# Shaping a helical minibinder against an L7Ae-family ribosomal protein

The target was the ribosomal protein L7Ae/L30e/S12e/Gadd45 from Peptoniphilus, or possibly one domain of it.

Target sequence: MNTVVGTKQVKKALKEGTVKEVFIAENTDIGLKNKLVALCEKYEVKISYMDTKKELGENFGIGINAAIAAILI

Starting minibinder, 92 residues: SLSKALEKLEKEFEEDFGEEDIDEQIIFLYALMDDLESLAKSMGIDLSDFKNKATQIFKKAEKTSDPKEKEEYAEQLKEILKEAFEEVKKKQ

The predicted pose of the binder on its target:
Amino acid sequence: MNTVVGTKQVKKALKEGTVKEVFIAENTDIGLKNKLVALCEKYEVKISYMDTKKELGENFGIGINAAIAAILI
Amino acid sequence: SLSKALEKLEKEFEEDFGEEDIDEQIIFLYALMDDLESLAKSMGIDLSDFKNKATQIFKKAEKTSDPKEKEEYAEQLKEILKEAFEEVKKKQ
């Protein structure tokens, strides 16, 4: 699957209309998490949550913690 | 690798914001600080003081609607990030 990790990359993909699903880590700083959710909601895409930034990073194969990632069409 | 991830974050910091408005720029800068702290933690480098400063600026930016104040807060976030990247590269 084609994927992107990080806020800037996910926003770029959302704008391009290439996002199938966004994933946000629940343990992300609440101020940041709220802004990330609001950013994604503008684009009417599926948003899913993972418990931790560690789990999200592992699932996207980057080996470091990540707050947000996306699967692309 | 950790050094490749650091290089990617530094490229993102240096990229032009283009069409993003000031509110989105502040979100990207704060998100980048969060990503850098997470990466630094994997390297055994403590950036919590940098992250705490960035959080204070981010909260102030949420409280104002004055565009000039938002521009000043964005510049402060950029300076914090510059120092944080230098700290990581020094200790790498």
């Amino acid at each position: 699957m084609n994927t992107v990790v990080g806020t800037k990359q996910v926003k770029k993909a959302l704008k391009e209309g290439t996002v199938k699903e966004v994933f946000i880590a629940e343990n992300t700083d609440i101020g940041l998490k709220n802004k990330l959710v609001a950013l994604c909601e503008k684009y009417e895409v599926k948003i899913s949550y993972m418990d931790t930034k560690k789990e999200l990073g592992e699932n996207f194969g980057i080996g470091i913690n990540a707050a947000i990632a996306a699967i692309l069409i | 690798s950790l050094s490749k991830a650091l290089e990617k974050l530094e490229k993102e910091f240096e990229e032009d914001f283009g069409e993003e408005d000031i509110d989105e720029q502040i979100i990207f800068l704060y998100a980048l600080m969060d990503d850098l702290e997470s990466l630094a933690k994997s390297m055994g480098i403590d950036l919590s003081d940098f992250k705490n400063k960035a959080t204070q600026i981010f909260k102030k930016a949420e409280k104002t609607s004055d565009p000039k104040e938002k521009e000043e807060y964005a510049e402060q976030l950029k300076e914090i990030l510059k120092e944080a990247f230098e700290e990581v590269k020094k200790k790498q």

The site on the target was rich in lysine. One helix presented Thr7, Lys8, Lys11 and Lys15, and another, just after Asp29, presented Gly31, Leu32, Lys35, Leu39 and Lys42. Target Lys53 and a loop running from Ile62 to Asn65 completed the surface. The starting binder met this site mainly with its second helix, helped by its first and third helices and the loop after the first.

All structures and outcomes described here were computed, so each verdict reflects a predicted interface and not a measured affinity. Each variant was made from the best design so far, called the incumbent, and was compared with it.

## The binder's loop and central helix

The first variant combined Glu19Leu with Ser38Lys, and it underperformed the starting design in silico by a wide margin. Glu19, in the binder's loop, had formed a salt bridge with target Lys15. Ser38, on the second helix, had hydrogen-bonded to target Lys53 and rested against target Asn65. Neither new residue kept a steady contact, and the binder adopted a different pose. Leucine cannot pair with a charge, and a lysine near target Lys53 may have been repelled, but the two effects could not be separated.

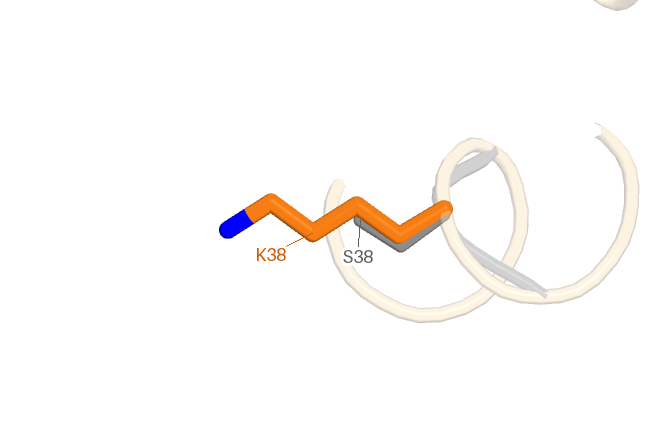
Ser38Lys with the old binder laid onto the new pose, the old side chain in gray and the new in orange; target residues, blue in the close-ups, are too distant to be drawn here. Each close-up shows one of several predicted models, with close polar atoms joined by dashes; a bond that most other predictions lack is treated as absent in the text.

For Tyr30Phe, the predicted effect was negative. On the binder's second helix, Tyr30 had lain against target Asp29 and Leu32 while hydrogen-bonding to the aspartate. Phenylalanine kept the packing but lost the hydrogen bond. Because these side chains differ only by a hydroxyl, the result suggested that this group was useful beside the target's carboxylate.

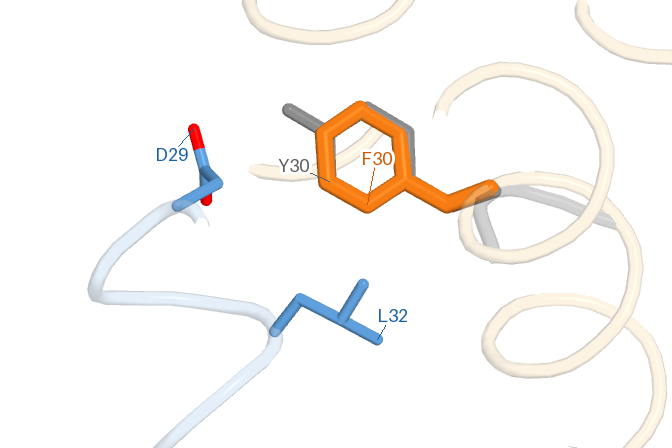
Tyr30Phe on the binder, with target Asp29 and Leu32.

## The third helix opposite target Gly31 and Lys35

Phe58Tyr had a strongly negative predicted effect. The phenylalanine, on the binder's third helix, had sat against target Gly31, whereas tyrosine only grazed that glycine and target Lys35. A glycine in a helix leaves a shallow patch where a ring can approach the backbone closely. The added hydroxyl may have found neither room nor a polar partner there.

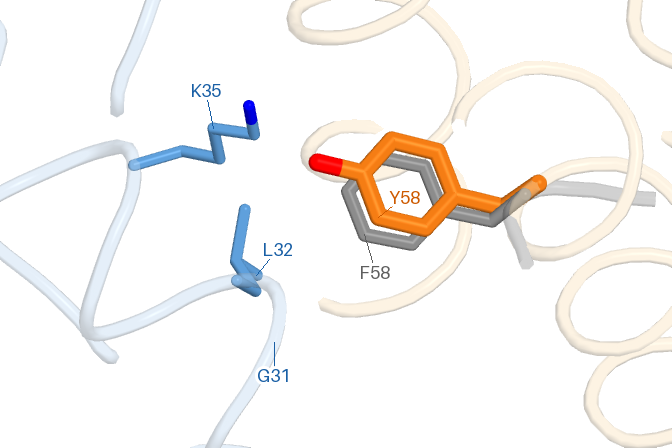
Phe58Tyr on the binder, with target Gly31, Leu32 and Lys35.

Ser42Ala and Glu62Asp, made together, outperformed the starting design in silico. Binder Ser42, on the second helix, had only brushed target Ile64, and alanine made no lasting contact. On the third helix, Asp62 preserved the salt bridge to target Lys35, though it no longer lay along that lysine as glutamate had. Elsewhere, binder Glu24 gained contact with target Leu39 and binder Phe58 with target Leu32, while binder Leu39 parted from target Ile64.

The shorter acid may have let the helices settle differently, or alanine may have steadied its helix, and neither replacement was tested alone. Both were carried forward in the new incumbent.

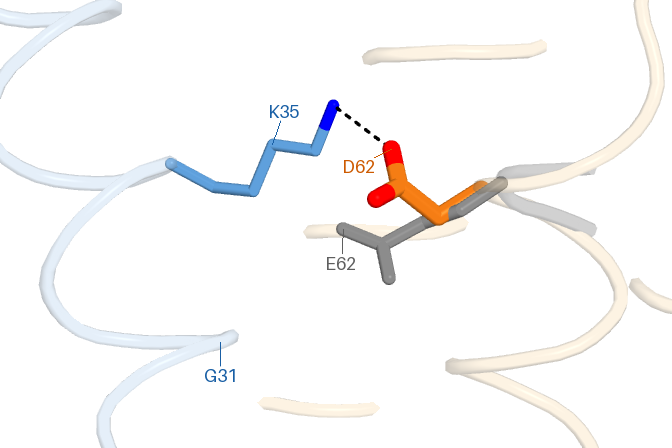
Glu62Asp on the binder, with target Gly31 and Lys35.

## The first helix near target Lys8

Pairing Glu12Asp with Ser38Asn gave a large negative predicted effect. Binder Glu12, on the first helix, had a backbone hydrogen bond to target Lys8. Aspartate retained it, moved against that lysine and added a hydrogen bond to target Gln9. Binder Asn38 stayed beside target Asn65 and bonded to target Lys53, which the incumbent's serine no longer did. Binder Glu24 lost its contact with target Leu39, but the contacts mostly looked richer and did not explain the decline.

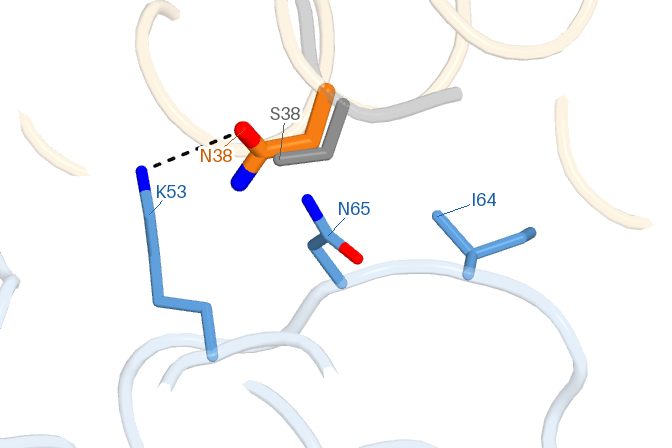
Ser38Asn on the binder, with target Lys53, Ile64 and Asn65.

Glu12Asp on its own underperformed in silico, though less severely. The aspartate again kept the backbone bond and nestled against target Lys8. Some contacts were gained elsewhere, but binder Phe28 lost its packing with target Thr7 and Lys11, and binder Leu2 left target Ile64. These losses had not appeared in the preceding variant, so they were not a general explanation. The comparison did suggest that aspartate was unfavorable at position 12 and that Ser38Asn had added a cost of its own.

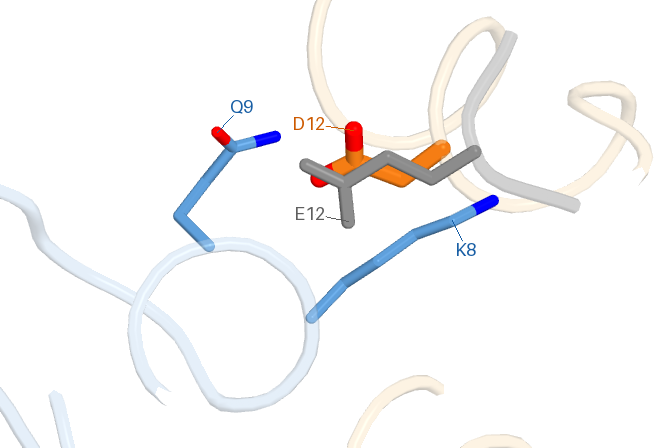
Glu12Asp on the binder, with target Lys8 and Gln9.

Glu14Gln left the prediction essentially unchanged. Neither side chain at this first-helix position engaged the target steadily, so removing the charge probably mattered little to the interface. The incumbent kept its glutamate.

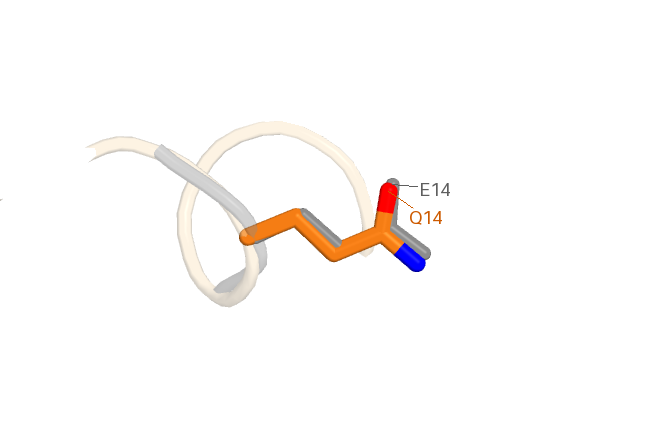
Glu14Gln on the binder, with no target residue near enough to be drawn.

A variant carrying both Glu12Asp and Tyr30Phe underperformed the incumbent in silico. Binder Asp12 contacted target Lys8 and hydrogen-bonded to target Gln9, while binder Phe30 stayed against target Asp29 and Leu32 without the tyrosine's hydrogen bond. Each replacement had already been unfavorable alone, and the new bond at one position evidently did not compensate for the changes as a whole.

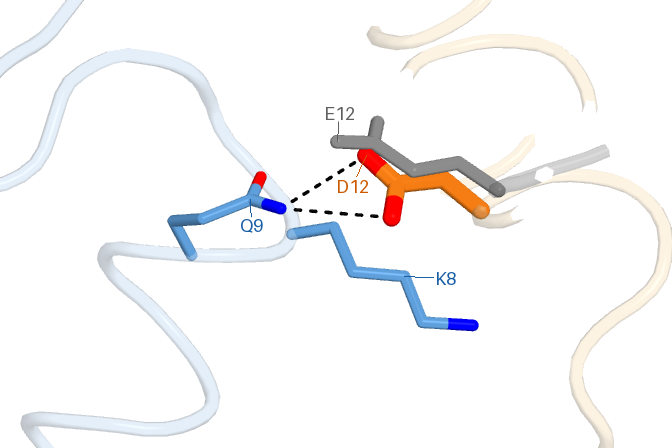
Glu12Asp in the double variant, with target Lys8 and Gln9.

## Along the central helix and its neighbors

The predicted effect of Glu24Pro was strongly negative. Early in the binder's second helix, Glu24 had bridged target Lys11 and Lys42 and touched target Leu39, linking the two target helices. Proline held none of these contacts. Losing an acid placed between lysines was the simplest explanation, although proline's constrained backbone could also have contributed.

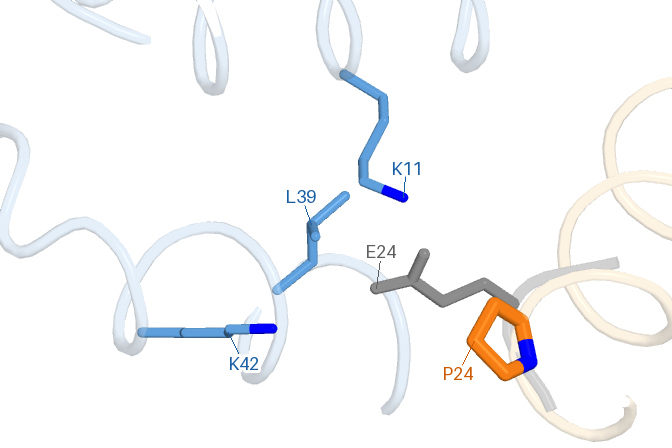
Glu24Pro on the binder, with target Lys11, Leu39 and Lys42.

Glu19Arg together with Asp34Pro fell far below the incumbent in silico. Arginine in the binder's loop gave up the salt bridge to target Lys15. Binder Asp34 had paired with target Lys53 and leaned on target Leu32, but proline made only glancing contact with them and with target Asp29. Charge reversal, lost salt bridges and a proline in the middle of a helix were all plausible causes.

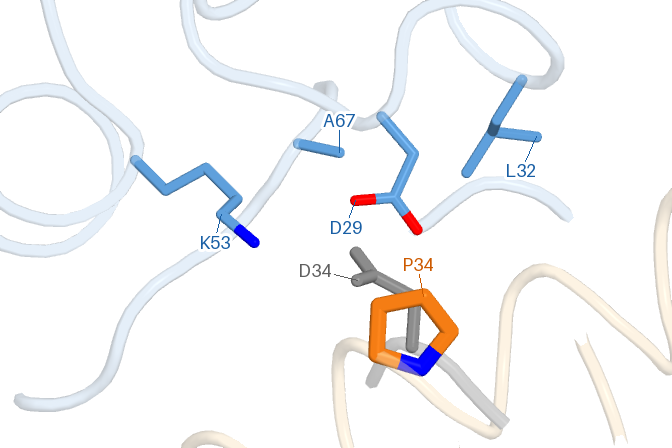
Asp34Pro on the binder, with target Asp29, Leu32, Lys53 and Ala67.

When Glu19Ile accompanied Asp34Pro, the predicted effect was again strongly negative. This time the binder could not be placed reliably on the target, so no new contacts could be read. The acids that had paired with target Lys15 and Lys53 were both absent. Since isoleucine is neutral, a positive charge at position 19 was not required for such a pair of replacements to fare badly.

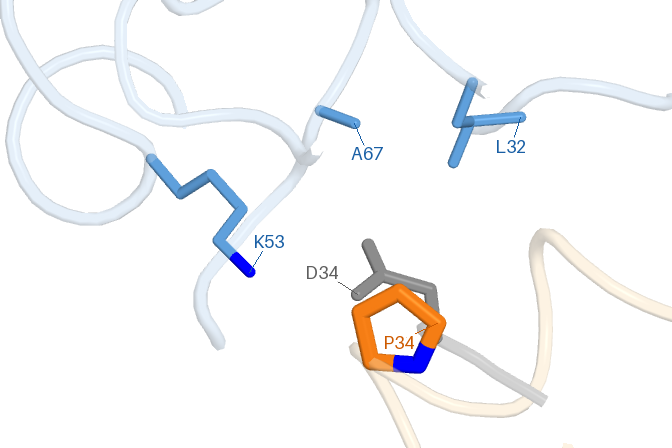
Asp34Pro on the binder, with target Leu32, Lys53 and Ala67.

Lys59Arg performed about as well as the incumbent in silico. Neither residue at this third-helix position had a persistent partner on the target. A salt bridge between binder Glu20 and target Lys11 disappeared without evident cost, and the replacement was not adopted.

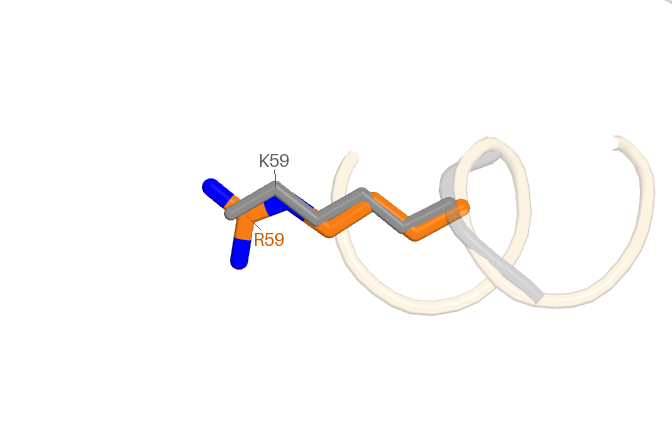
Lys59Arg on the binder, with no target residue within drawing range.

With Ile27Arg, the design underperformed heavily in silico. Isoleucine on the binder's second helix had rested against target Lys35, and the variant yielded no trustworthy placement. A lysine has a hydrocarbon stem that can support a nonpolar neighbor. Arginine probably suited this spot poorly because it brought both extra length and a like charge.

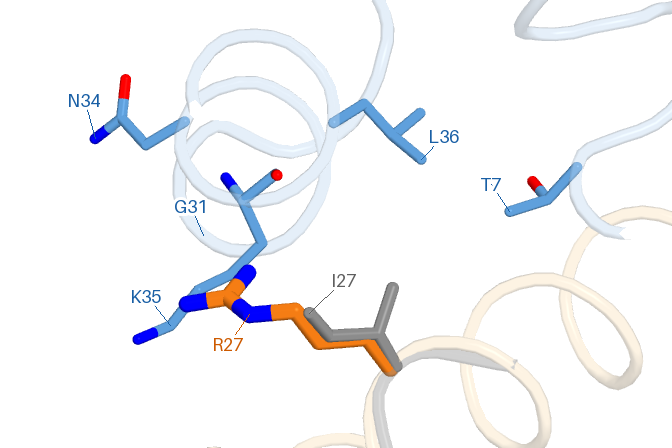
Ile27Arg with the variant laid onto the earlier design's pose, beside target Thr7, Gly31, Asn34, Lys35 and Leu36.

Leu2Met and Asp34Arg together had a large negative predicted effect. Binder Leu2, on the first helix, had touched target Ile64, and binder Asp34 had engaged target Leu32 and Lys53. Neither successor held a steady contact. The pose shifted, and binder Glu24 lost its bridge to target Lys11 while binder Phe28 came away from target Thr7 and Lys11. Repulsion between the arginine and target Lys53 was a reasonable suspect, but the methionine's share was unknown.

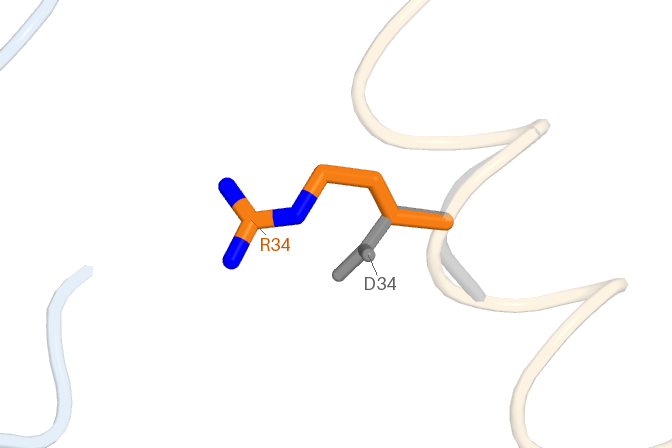
Asp34Arg with the old binder laid onto the new pose and no target residue close enough to be drawn.

Glu24Leu greatly underperformed the incumbent in silico. The salt bridges to target Lys11 and Lys42 vanished, and leucine merely skimmed target Lys15 and Leu39. This clarified the earlier proline result. Leucine is comfortable in a helix, so the poor showing of both replacements pointed to the missing carboxylate more than to backbone strain.

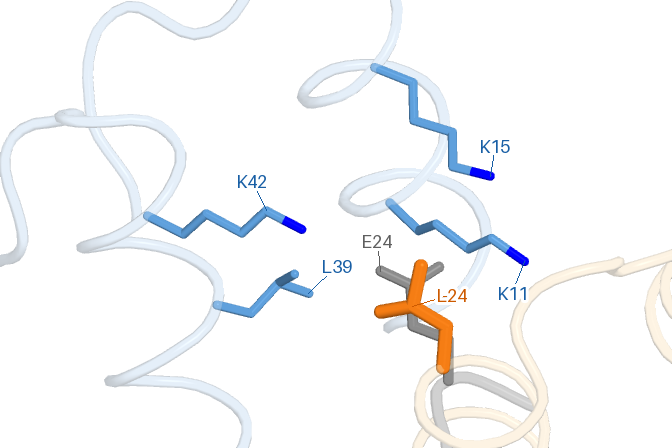
Glu24Leu on the binder, with target Lys11, Lys15, Leu39 and Lys42.

For Asp34Asn combined with Phe58Tyr, the predicted effect was sharply negative. Binder Asn34 still lay against target Leu32 but, being neutral, formed no salt bridge with target Lys53. The incumbent's Phe58 had fitted against target Gly31, Leu32 and Lys35, all of which tyrosine touched only faintly. Phe58Tyr had already been very costly alone in the starting design, so this variant could not establish how much the charge at position 34 mattered.

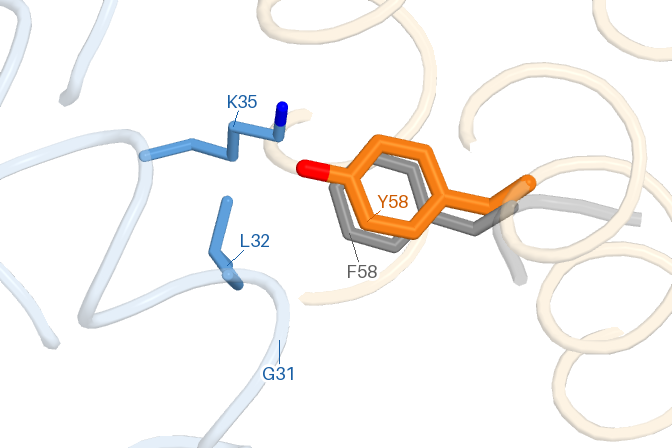
Phe58Tyr in the double variant, with target Gly31, Leu32 and Lys35.

## The target loops at Ile64 and Asp29

Ala5Ile outperformed the incumbent in silico. Alanine on the binder's first helix had scarcely reached target Ile64, whereas isoleucine settled against both Ile62 and Ile64 of the target. Binder Ser38 and Leu39 also gained contact with target Ile64, although binder Leu2 lost it and binder Phe58 moved off target Lys35.

The larger, branched side chain probably filled space beside a nonpolar patch that alanine was too short to cover. As a single replacement, it could be credited with the gain. It joined Ser42Ala and Glu62Asp in the new incumbent.

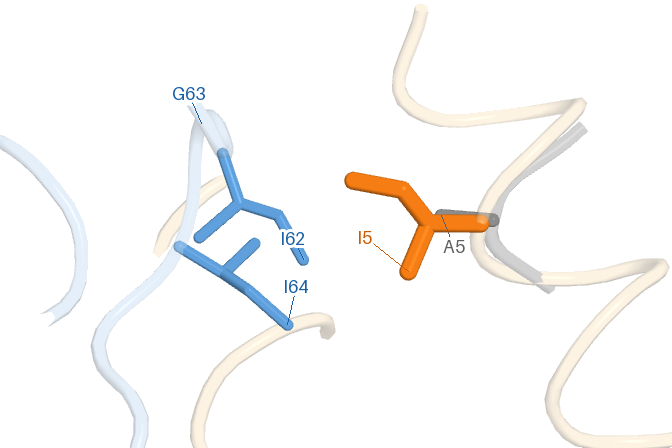
Ala5Ile on the binder, with target Ile62, Gly63 and Ile64.

Lys51Tyr was roughly neutral in silico. The lysine, on the binder's third helix, had no stable contact, and tyrosine only just reached target Asp29. Small adjustments elsewhere included renewed contact between binder Phe58 and target Lys35. The added ring apparently found too little surface to cover, and it was not carried forward.

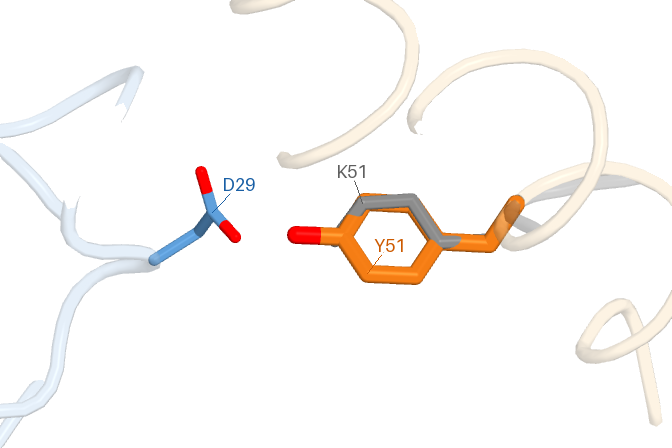
Lys51Tyr on the binder, with target Asp29.

Lys59Arg, now tried in the design containing Ile5, made no appreciable predicted difference. Unlike the lysine, the arginine formed a salt bridge with target Asp29, but binder Tyr30 lost its hydrogen bond to the same residue. One polar interaction may simply have been traded for another, and the incumbent stayed.

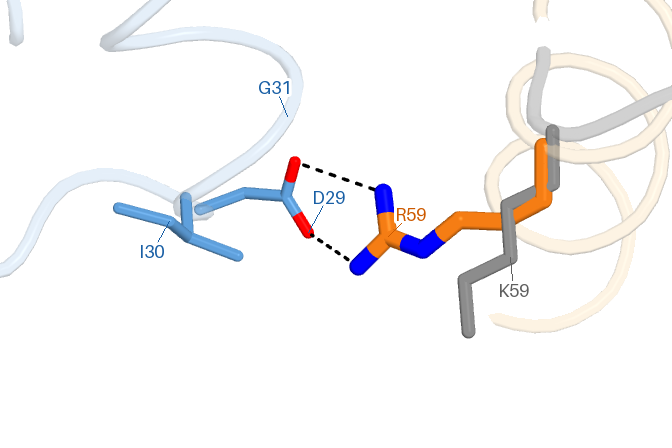
Lys59Arg on the binder, with target Asp29, Ile30 and Gly31.

## The interface as a whole

The best design carried Ala5Ile, Ser42Ala and Glu62Asp. It far outperformed the starting design in silico, and its interface was predicted with confidence.

Final sequence: SLSKILEKLEKEFEEDFGEEDIDEQIIFLYALMDDLESLAKAMGIDLSDFKNKATQIFKKADKTSDPKEKEEYAEQLKEILKEAFEEVKKKQ

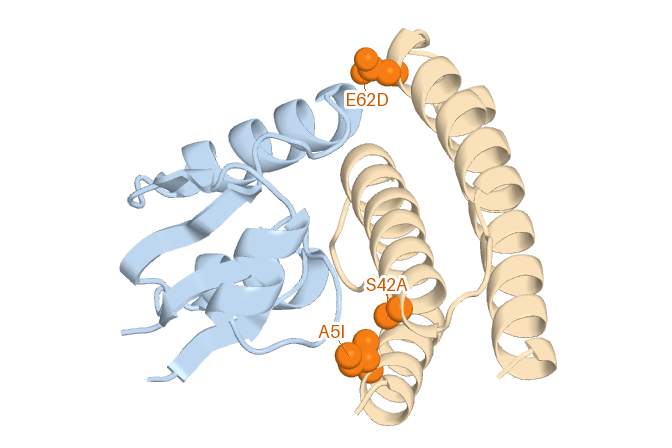
The whole final complex, with the target in pale blue, the binder in pale orange and the side chains changed by Ala5Ile, Ser42Ala and Glu62Asp as orange spheres.

The predictions favored a binder that met the target's lysines with acids. The clearest case was binder Glu24, between target Lys11 and Lys42. Binder Glu19 and Asp34 paired with target Lys15 and Lys53, and every variant that replaced either fared much worse, though always with another replacement present. Binder Glu15 paired with target Lys8 and was never varied. Binder Asp62 paired with target Lys35 and was favored in company with Ala42.

Among these charges, the predictions favored closely fitted nonpolar side chains on the binder: Ile5 against target Ile62 and Ile64, Ile27 along target Lys35, and Phe58 over target Gly31 and Leu32. Binder Phe28, Ala31 and Leu39 supplied further packing but went untested. The preferred aromatic depended on its neighbor, with tyrosine at binder position 30 beside the target's aspartate and phenylalanine at 58 over its glycine.

The changes to avoid, by these predictions, were removing the paired acids, placing positive charges opposite target lysines, putting proline in the central helix and shortening binder Glu12. Serine remained the best-supported choice at binder position 38. Replacements at the peripheral positions 14, 51 and 59 offered little, while a larger hydrophobic side chain at position 5, with the salt bridges intact, improved the predicted interface.